# Nanobody mutations against a D,D-heptose 1,7-bisphosphate phosphatase

The nanobody covers a patch of strands, loops and flanking helices on D,D-heptose 1,7-bisphosphate phosphatase from a Patescibacteria bacterium. This surface mixes charged side chains, hydrophobic groups and exposed backbone. All structures here are modelled, so every effect on binding is a prediction rather than a measurement.

Target sequence: MKYLLLDRDGTINIEKEYLSNPDQLEFCTGAVDGLKKLSDAGYIFFIVTNQSGIGHGIFTREDFNKCMNRLYEMLDKEGIKIESAEFCPHHRGQQCNCRKPMIGMWESLKQKYPELEPKECVMVGDKDTDVILGKNIGCTTFRILSKKWPNEERGDYLVEGLNEVADILLNL

Starting nanobody: EVQLVESGGGLVQAGGSLGLSCSASGLIFPKNNLGWYRQAPGKQREFVARIFYTGKTAYADTVKGRFTISRDNAKNTVYLQMNSLKPEDTAVYYCSSIDLLSGEYWGQGTLVTVSS

Co-folded model of the target and the binder:
């Protein structure tokens, strides 16, 4: 295992539905601890995130970019680096191949980083669609238990946060 | 405007060594992931090596142990040291950069020919 594919909202930062104000970003419990441990162990991180607020006209691409830059700054202060991000901007009613659990964001990432192999990848998220995406790719899946979303897809591992992902992957 | 310029290509005998470099301008170093790809005549472009902005590296199985990627952020330059070269390493070598929002940039390529 060398790579983490990370959901953003509800996995790294607290879910705030259509988050568009960078000042509202807050880390999930255990996220910094888990990502530090995994980074120190040599794991490489990518974000894959659905951002339908763009396609719904709730916020702009620029608003999303500002939130991503603020998240990178917050992570940087903790010594954590995300290598790059893929996102799906489409309206929920729009047909596309990139909105999770469809694999379009994975295909885009794989095109840019051909070295990524599913067997070396881990998908982590707090939604059923994250687990289904990981299964569609053929990688190891971690489901973060959600108090907000259905927990029907439990993944290869069911956890409460990124700190437990780190403990399992690192045999701690 | 982003520009990537490869250099260091040439003719080398099998078993020999060659160092490639790629100079970048218009990029926000160090916040990009740099890589090398190659394309042999009549074949698809294939991944060779990556160096992430964290310093972590990845290699294609066909070059692992023989090739080394490195970067010098002060010079805005990425390097590929190629040792124990084989005729099947003959290709045009391309430098690439991917930024944190997945913008992708390519150089023009430099030819490496490995003779028997």
């Amino acid at each position: 295992m060398k790579y983490l594919l990370l959901d953003r909202d509800g996995t790294i930062n607290i879910e705030k539905e259509y988050l568009s104000n960078p000042d509202q970003l807050e880390f999930c419990t255990g996220a910094v601890d888990g990502l530090k441990k995994l980074s120190d162990a040599g794991y490489i991180f990518f974000i894959v995130t659905n951002q339908s607020g763009i396609g719904h006209g709730i916020f702009t691409r620029e608003d999303f970019n500002k939130c991503m830059n603020r998240l990178y700054e917050m992570l940087d202060k903790e010594g954590i680096k995300i290598e790059s991000a893929e996102f799906c901007p489409h309206h929920r009613g729009q047909q596309c191949n990139c909105r999770k659990p469809m694999i379009g964001m994975w295909e885009s990432l794989k095109q840019k980083y051909p070295e990524l192999e599913p067997k070396e990848c881990v998908m982590v998220g707090d939604k059923d669609t994250d687990v289904i995406l990981g299964k569609n790719i053929g990688c190891t899946t971690f489901r973060i238990l959600s108090k907000k979303w259905p927990n029907e897809e439990r993944g290869d591992y069911l956890v409460e946060g990124l700190n437990e992902v780190a403990d399992i992957l690192l045999n701690l | 405007e982003v520009q990537l310029v490869e250099s260091g290509g040439g003719l080398v005998q099998a078993g020999g060594s060659l160092g490639l470099s790629c100079s970048a301008s218009g990029l926000i170093f160090p916040k990009n992931n740099l890589g090398w790809y190659r394309q042999a005549p009549g074949k698809q472009r294939e991944f060779v090596a990556r160096i992430f902005y964290t310093g972590k590296t990845a290699y294609a199985d066909t070059v692992k142990g023989r090739f080394t990627i490195s970067r010098d952020n002060a010079k805005n330059t990425v390097y590929l040291q190629m040792n124990s070269l084989k005729p099947e390493d003959t290709a045009v070598y391309y430098c690439s950069s991917i930024d944190l929002l997945s913008g992708e940039y390519w150089g023009q390529g430099t030819l490496v020919t490995v003779s028997s």

Numbering is sequential along each chain, with no antibody scheme. Each variant is built on and compared with the baseline, the best design so far. Mutations are always in the nanobody.

## 1. E104D

E104 in CDR3 only grazes target Q111 and K112. Shortening it to aspartate is predicted to weaken binding, so the starting design remains the baseline. The variant has no reliable pose, and such marginal contacts don't explain the loss.

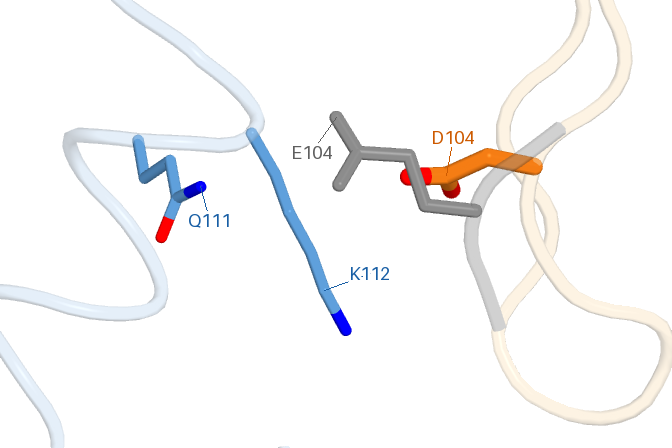
E104D beside target Q111 and K112, with the old side chain gray, the new one orange and target residues blue. Dashes in these pictures mark polar contacts in a single prediction; the text goes by what most predictions agree on, which may be fewer bonds.

## 2. L101A+S102Y

In CDR3, L101 rests against target N65 and M68, while S102 hydrogen-bonds with target A85, E86 and K112. Predicted affinity decreases, and the pair is dropped. The new arrangement is uncertain. Alanine probably gives up packing, and tyrosine may be too large for serine's polar niche, but either could be responsible.

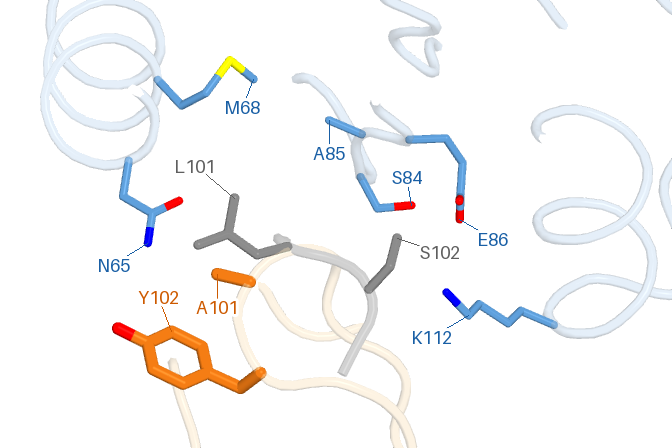
L101A+S102Y laid onto the baseline pose, near target N65, M68, A85, E86 and K112.

## 3. F52E

F52 in CDR2 lies against target I44, F46, E83 and Y113. The glutamate variant is predicted to bind more weakly and is set aside. It cannot be placed with confidence, but a negative charge plausibly suits neither the hydrophobic neighbors nor target E83.

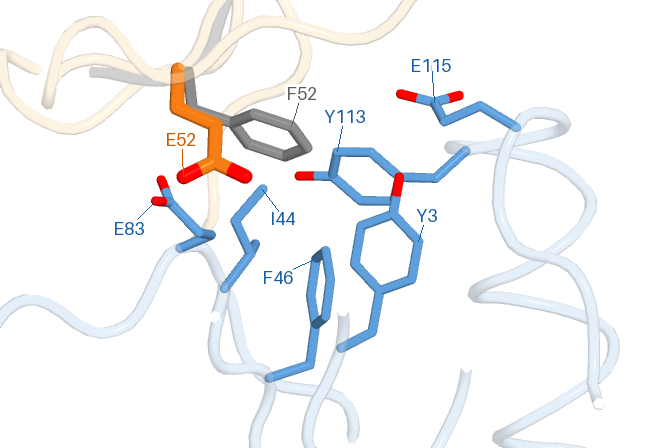
F52E laid onto the baseline pose, among target I44, F46, E83 and Y113.

## 4. L101F

L101 meets a target helix at N65 and M68. With phenylalanine, predicted affinity increases, and this becomes the baseline. The ring keeps those contacts and also reaches target N69 and Y72, so the gain likely comes from covering more of the helix.

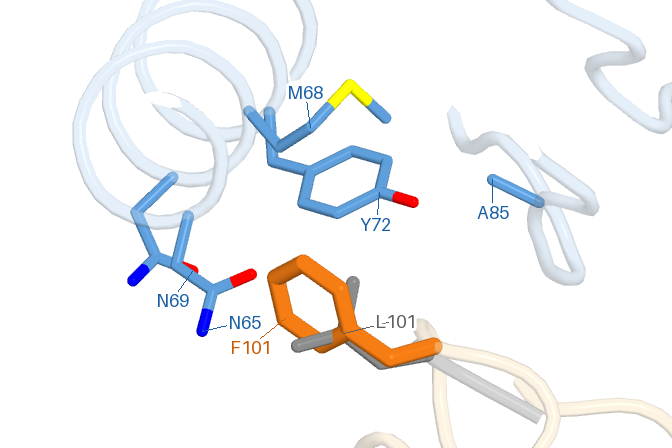
L101F with target N65, M68, N69 and Y72.

## 5. F101Y+E104Y

F101 spans target N65, M68, N69 and Y72, whereas E104 skims target Q111 and K112. The tyrosines are predicted to impair binding severely, and neither is kept. No dependable pose emerges. Burying a hydroxyl at 101 or adding bulk at 104 could be costly, but the effects can't be separated.

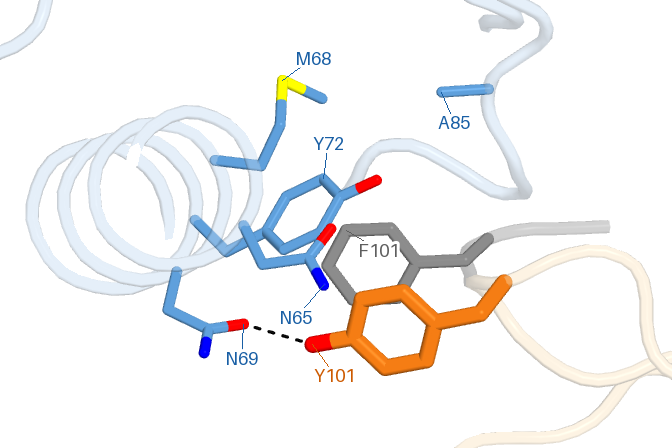
F101Y with target N65, M68, N69 and Y72.

## 6. R50L+I98V

R50 in CDR2 forms a salt bridge with target E115, hydrogen-bonds to the target K112 backbone and leans on target Y113. I98 in CDR3 also touches target K112 and Y113. Predicted affinity decreases sharply, so the baseline stands. The pose is unresolved, though leucine cannot supply arginine's polar bonds and the shorter valine may lose packing.

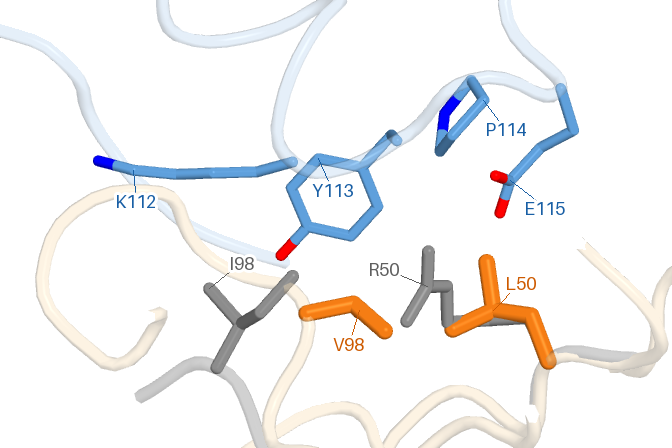
R50L+I98V laid onto the baseline pose, beside target K112, Y113, P114 and E115.

## 7. F52L+A58L

F52 contacts target I44, F46, E83 and Y113, and A58, also in CDR2, touches target E115. This variant is predicted to bind much more weakly and is discarded. Without a trustworthy pose, a lost aromatic face at 52 and crowding at 58 are only possible explanations.

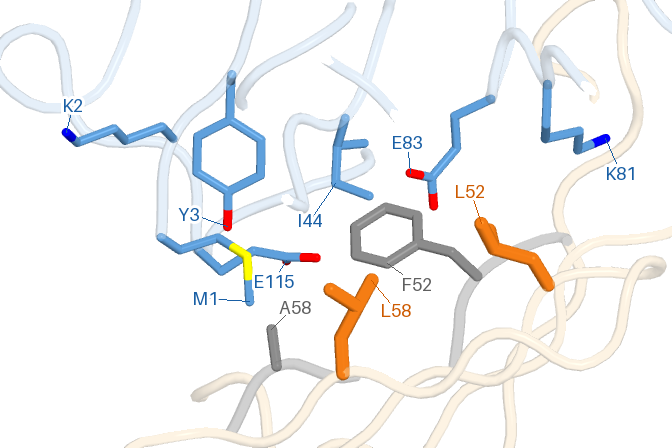
F52L+A58L with target Y3, I44, E83 and E115.

## 8. N33G+F52Y

N33 in CDR1 hydrogen-bonds to target Y113 and the backbone of target E83. F52 packs against those same residues and target I44 and F46. Together the mutations are predicted to strengthen binding greatly, and both enter the baseline.

Y52 hydrogen-bonds to target Y3 and E115 while keeping most of the ring's packing, and G33 hardly reaches target E83. Elsewhere, the nanobody's D99 and S102 gain backbone hydrogen bonds to target S84, and its T54 trades a bond with target E83 for packing on target I44. The hydroxyl probably adds polar anchoring while glycine makes room, although this variant isolates neither.

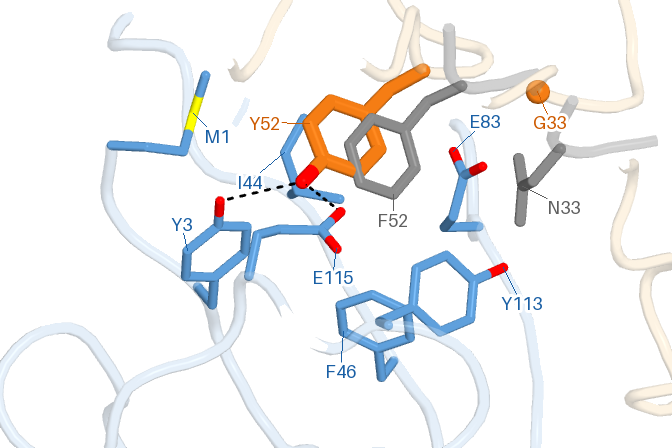
N33G+F52Y with target Y3, I44, E83, Y113 and E115.

## 9. Y53I+G103N

Y53 in CDR2 hydrogen-bonds to target D76, lies along target K81 and bonds through its backbone to target E83. G103 in CDR3 has no lasting target contact. The pair is predicted to improve binding and is carried forward.

I53 loses the bond to target D76, keeps the other contacts and adds packing against target E83. N103 makes no consistent contact. The backbone bonds from nanobody D99 and S102 to target S84 disappear, as does nanobody E104's packing on target K112. Isoleucine may fit more snugly, but the contacts don't clearly account for the gain.

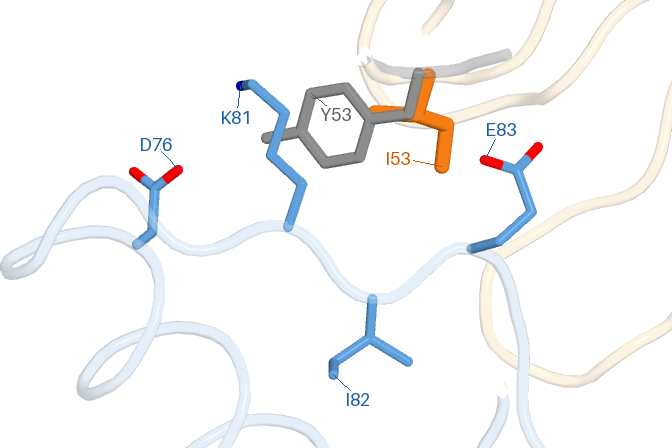
Y53I with target D76, K81, I82 and E83.

## 10. Y52H+T54N

Y52 hydrogen-bonds to target Y3 and E115, and nearby T54 sits against target I44 and K81. Predicted affinity decreases, leaving the baseline unchanged. H52 bonds to target E83 instead and loses contact with target Y3 and Y113, while N54 only brushes the surface. Looser packing at either position could explain the result.

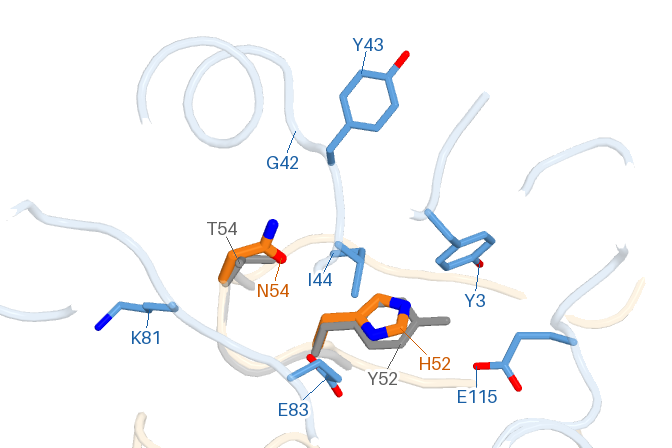
Y52H+T54N with target Y3, I44, K81, E83 and E115.

## 11. G33Q+Y52F

G33 scarcely touches target E83, and Y52 bonds to target Y3 and E115. The combination is predicted to weaken binding and is not retained. Q33 reaches target Y113, and F52 keeps the ring contacts without the hydrogen bonds. The missing hydroxyl is a plausible cause, as is the extra bulk at 33.

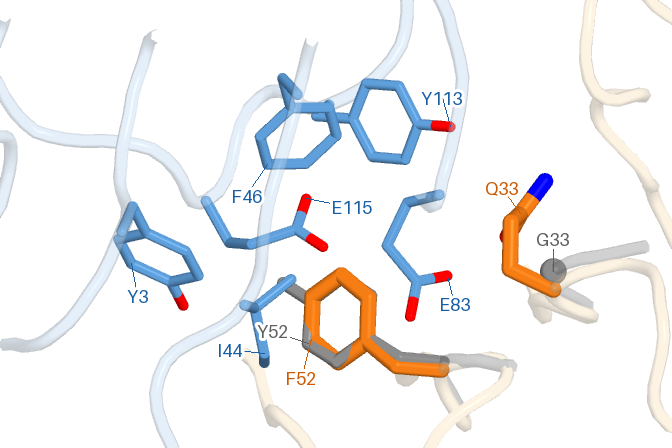
G33Q+Y52F with target Y3, E83, Y113 and E115.

## 12. R50G

R50 engages target K112, Y113 and E115. Removing its side chain is predicted to impair binding heavily, so arginine stays. G50 has no stable contact with the target. Because this mutation comes alone, it suggests that arginine's salt bridge, hydrogen bond and packing together form a major anchor.

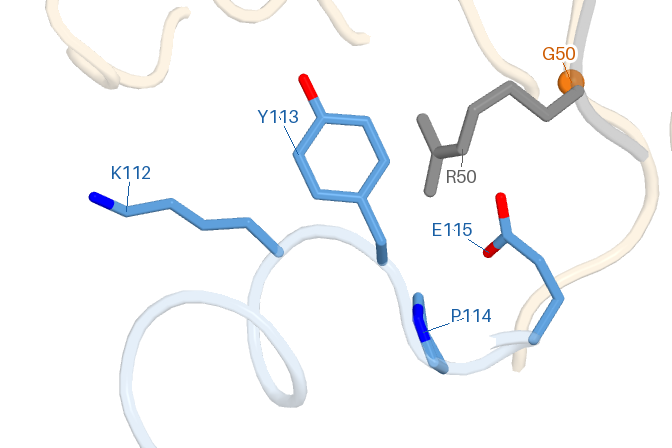
R50G with target K112, Y113, P114 and E115.

## 13. Y52F+F101L

Both positions return to their starting residues, replacing Y52, which bonds to target Y3 and E115, and F101, which covers target N65, M68, N69 and Y72. The variant is predicted to bind more weakly, and the baseline holds. F52 packs without hydrogen bonding, and L101 falls short of target N69 and Y72. Both losses may contribute, and the latter agrees with variant 4.

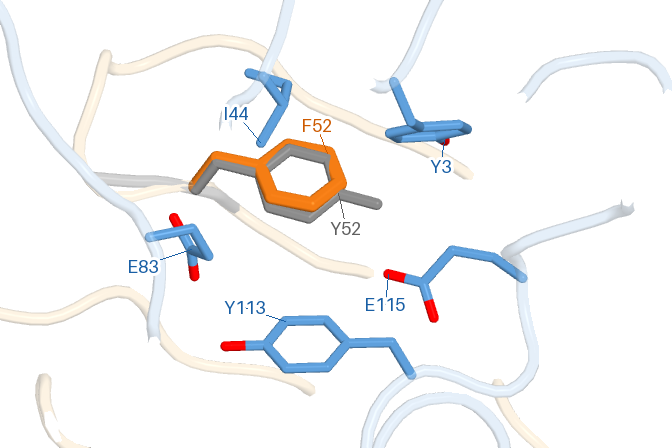
Y52F with target Y3, I44, E83, Y113 and E115.

## 14. R50S

R50 pairs with target E115, bonds to the target K112 backbone and rests on target Y113. With serine, predicted affinity decreases steeply, and the mutation is dropped. S50 still hydrogen-bonds to target E115, but a small polar group apparently cannot replace arginine's charge and reach.

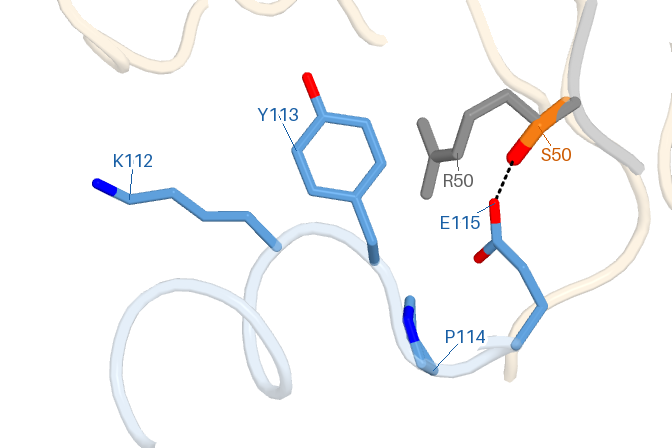
R50S with target K112, Y113, P114 and E115.

## 15. E104N

E104 lies at the fringe, by target Q111 and K112. Predicted affinity is essentially unchanged with asparagine, and the baseline keeps glutamate. N104 just grazes target K112, so the charge seems dispensable here. Why aspartate fared worse in the starting design remains unclear.

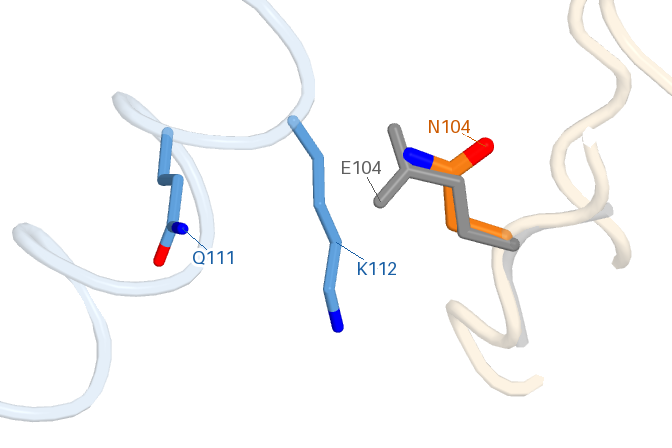
E104N beside target Q111 and K112.

## 16. G33Y

G33 makes only glancing contact with target E83. Tyrosine is predicted to weaken binding substantially, so glycine remains. Y33 does pack against target E83, but its bulk may keep the neighboring loops from settling well onto the target.

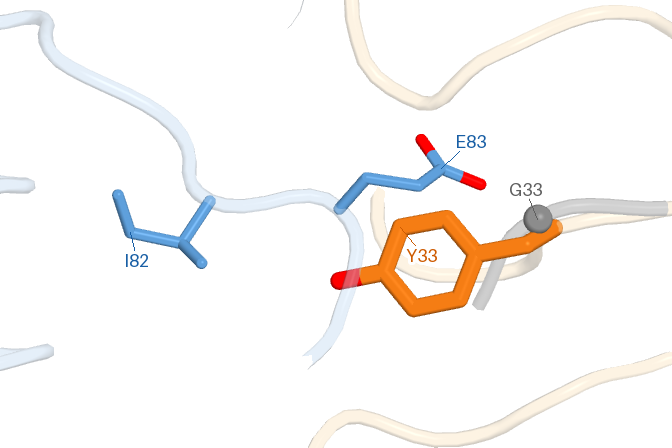
G33Y with target I82 and E83.

## 17. G33W+D99S

G33 lightly touches target E83, and D99 in CDR3 skims target E83 and S84. The pair is predicted to bind far more weakly and is not adopted. W33 finds no steady partner, while S99 has the same faint contacts as aspartate. Given variant 16, bulk at 33 is the likelier cause, though D99S is not tested alone.

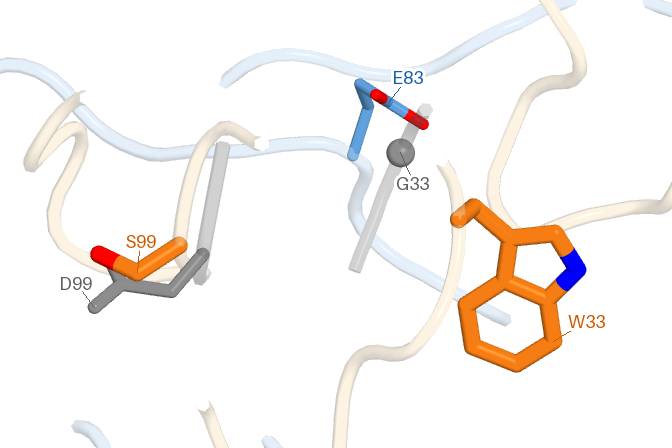
G33W+D99S near target E83.

## What the predictions favor

The best design is variant 9, which carries N33G+F52Y+Y53I+L101F+G103N. It is predicted to bind much more tightly than the start, and its interface is modelled with confidence.

Final nanobody: EVQLVESGGGLVQAGGSLGLSCSASGLIFPKNGLGWYRQAPGKQREFVARIYITGKTAYADTVKGRFTISRDNAKNTVYLQMNSLKPEDTAVYYCSSIDLFSNEYWGQGTLVTVSS

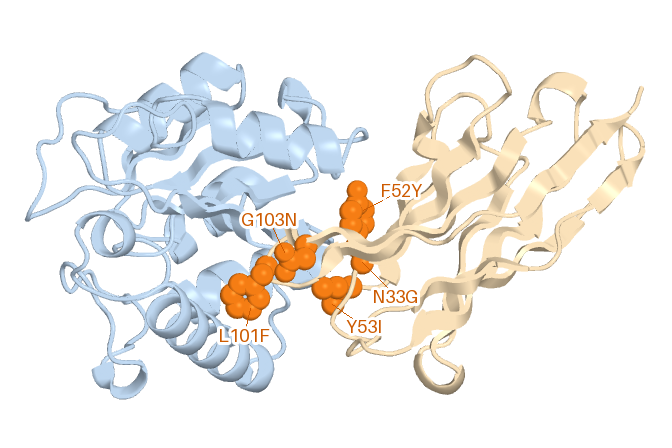
The final complex, with the target pale blue, the nanobody pale orange and side chains that differ from the start as orange spheres.

The predictions favor an interface built on nanobody positions 50, 52 and 101. Position 50 wants arginine, long and positive, to reach target E115 and the target K112 backbone. Position 52 does best with tyrosine, which packs on target I44 and Y113 and bonds to target Y3 and E115, although its advantage is only seen alongside other mutations. At 101, phenylalanine covers the target helix better than leucine.

Around these, the best design has nanobody I53 and T54 against target K81, I98 against target K112 and Y113, and a small, polar S102 bonding to target S84, A85 and E86. Nanobody Y37, F47 and L100 also make contacts but are never varied, and position 104 offers no predicted gain.

The predictions argue for keeping glycine at 33 and avoiding large rings there. They also disfavor short, neutral residues at 50 and an acidic residue at 52.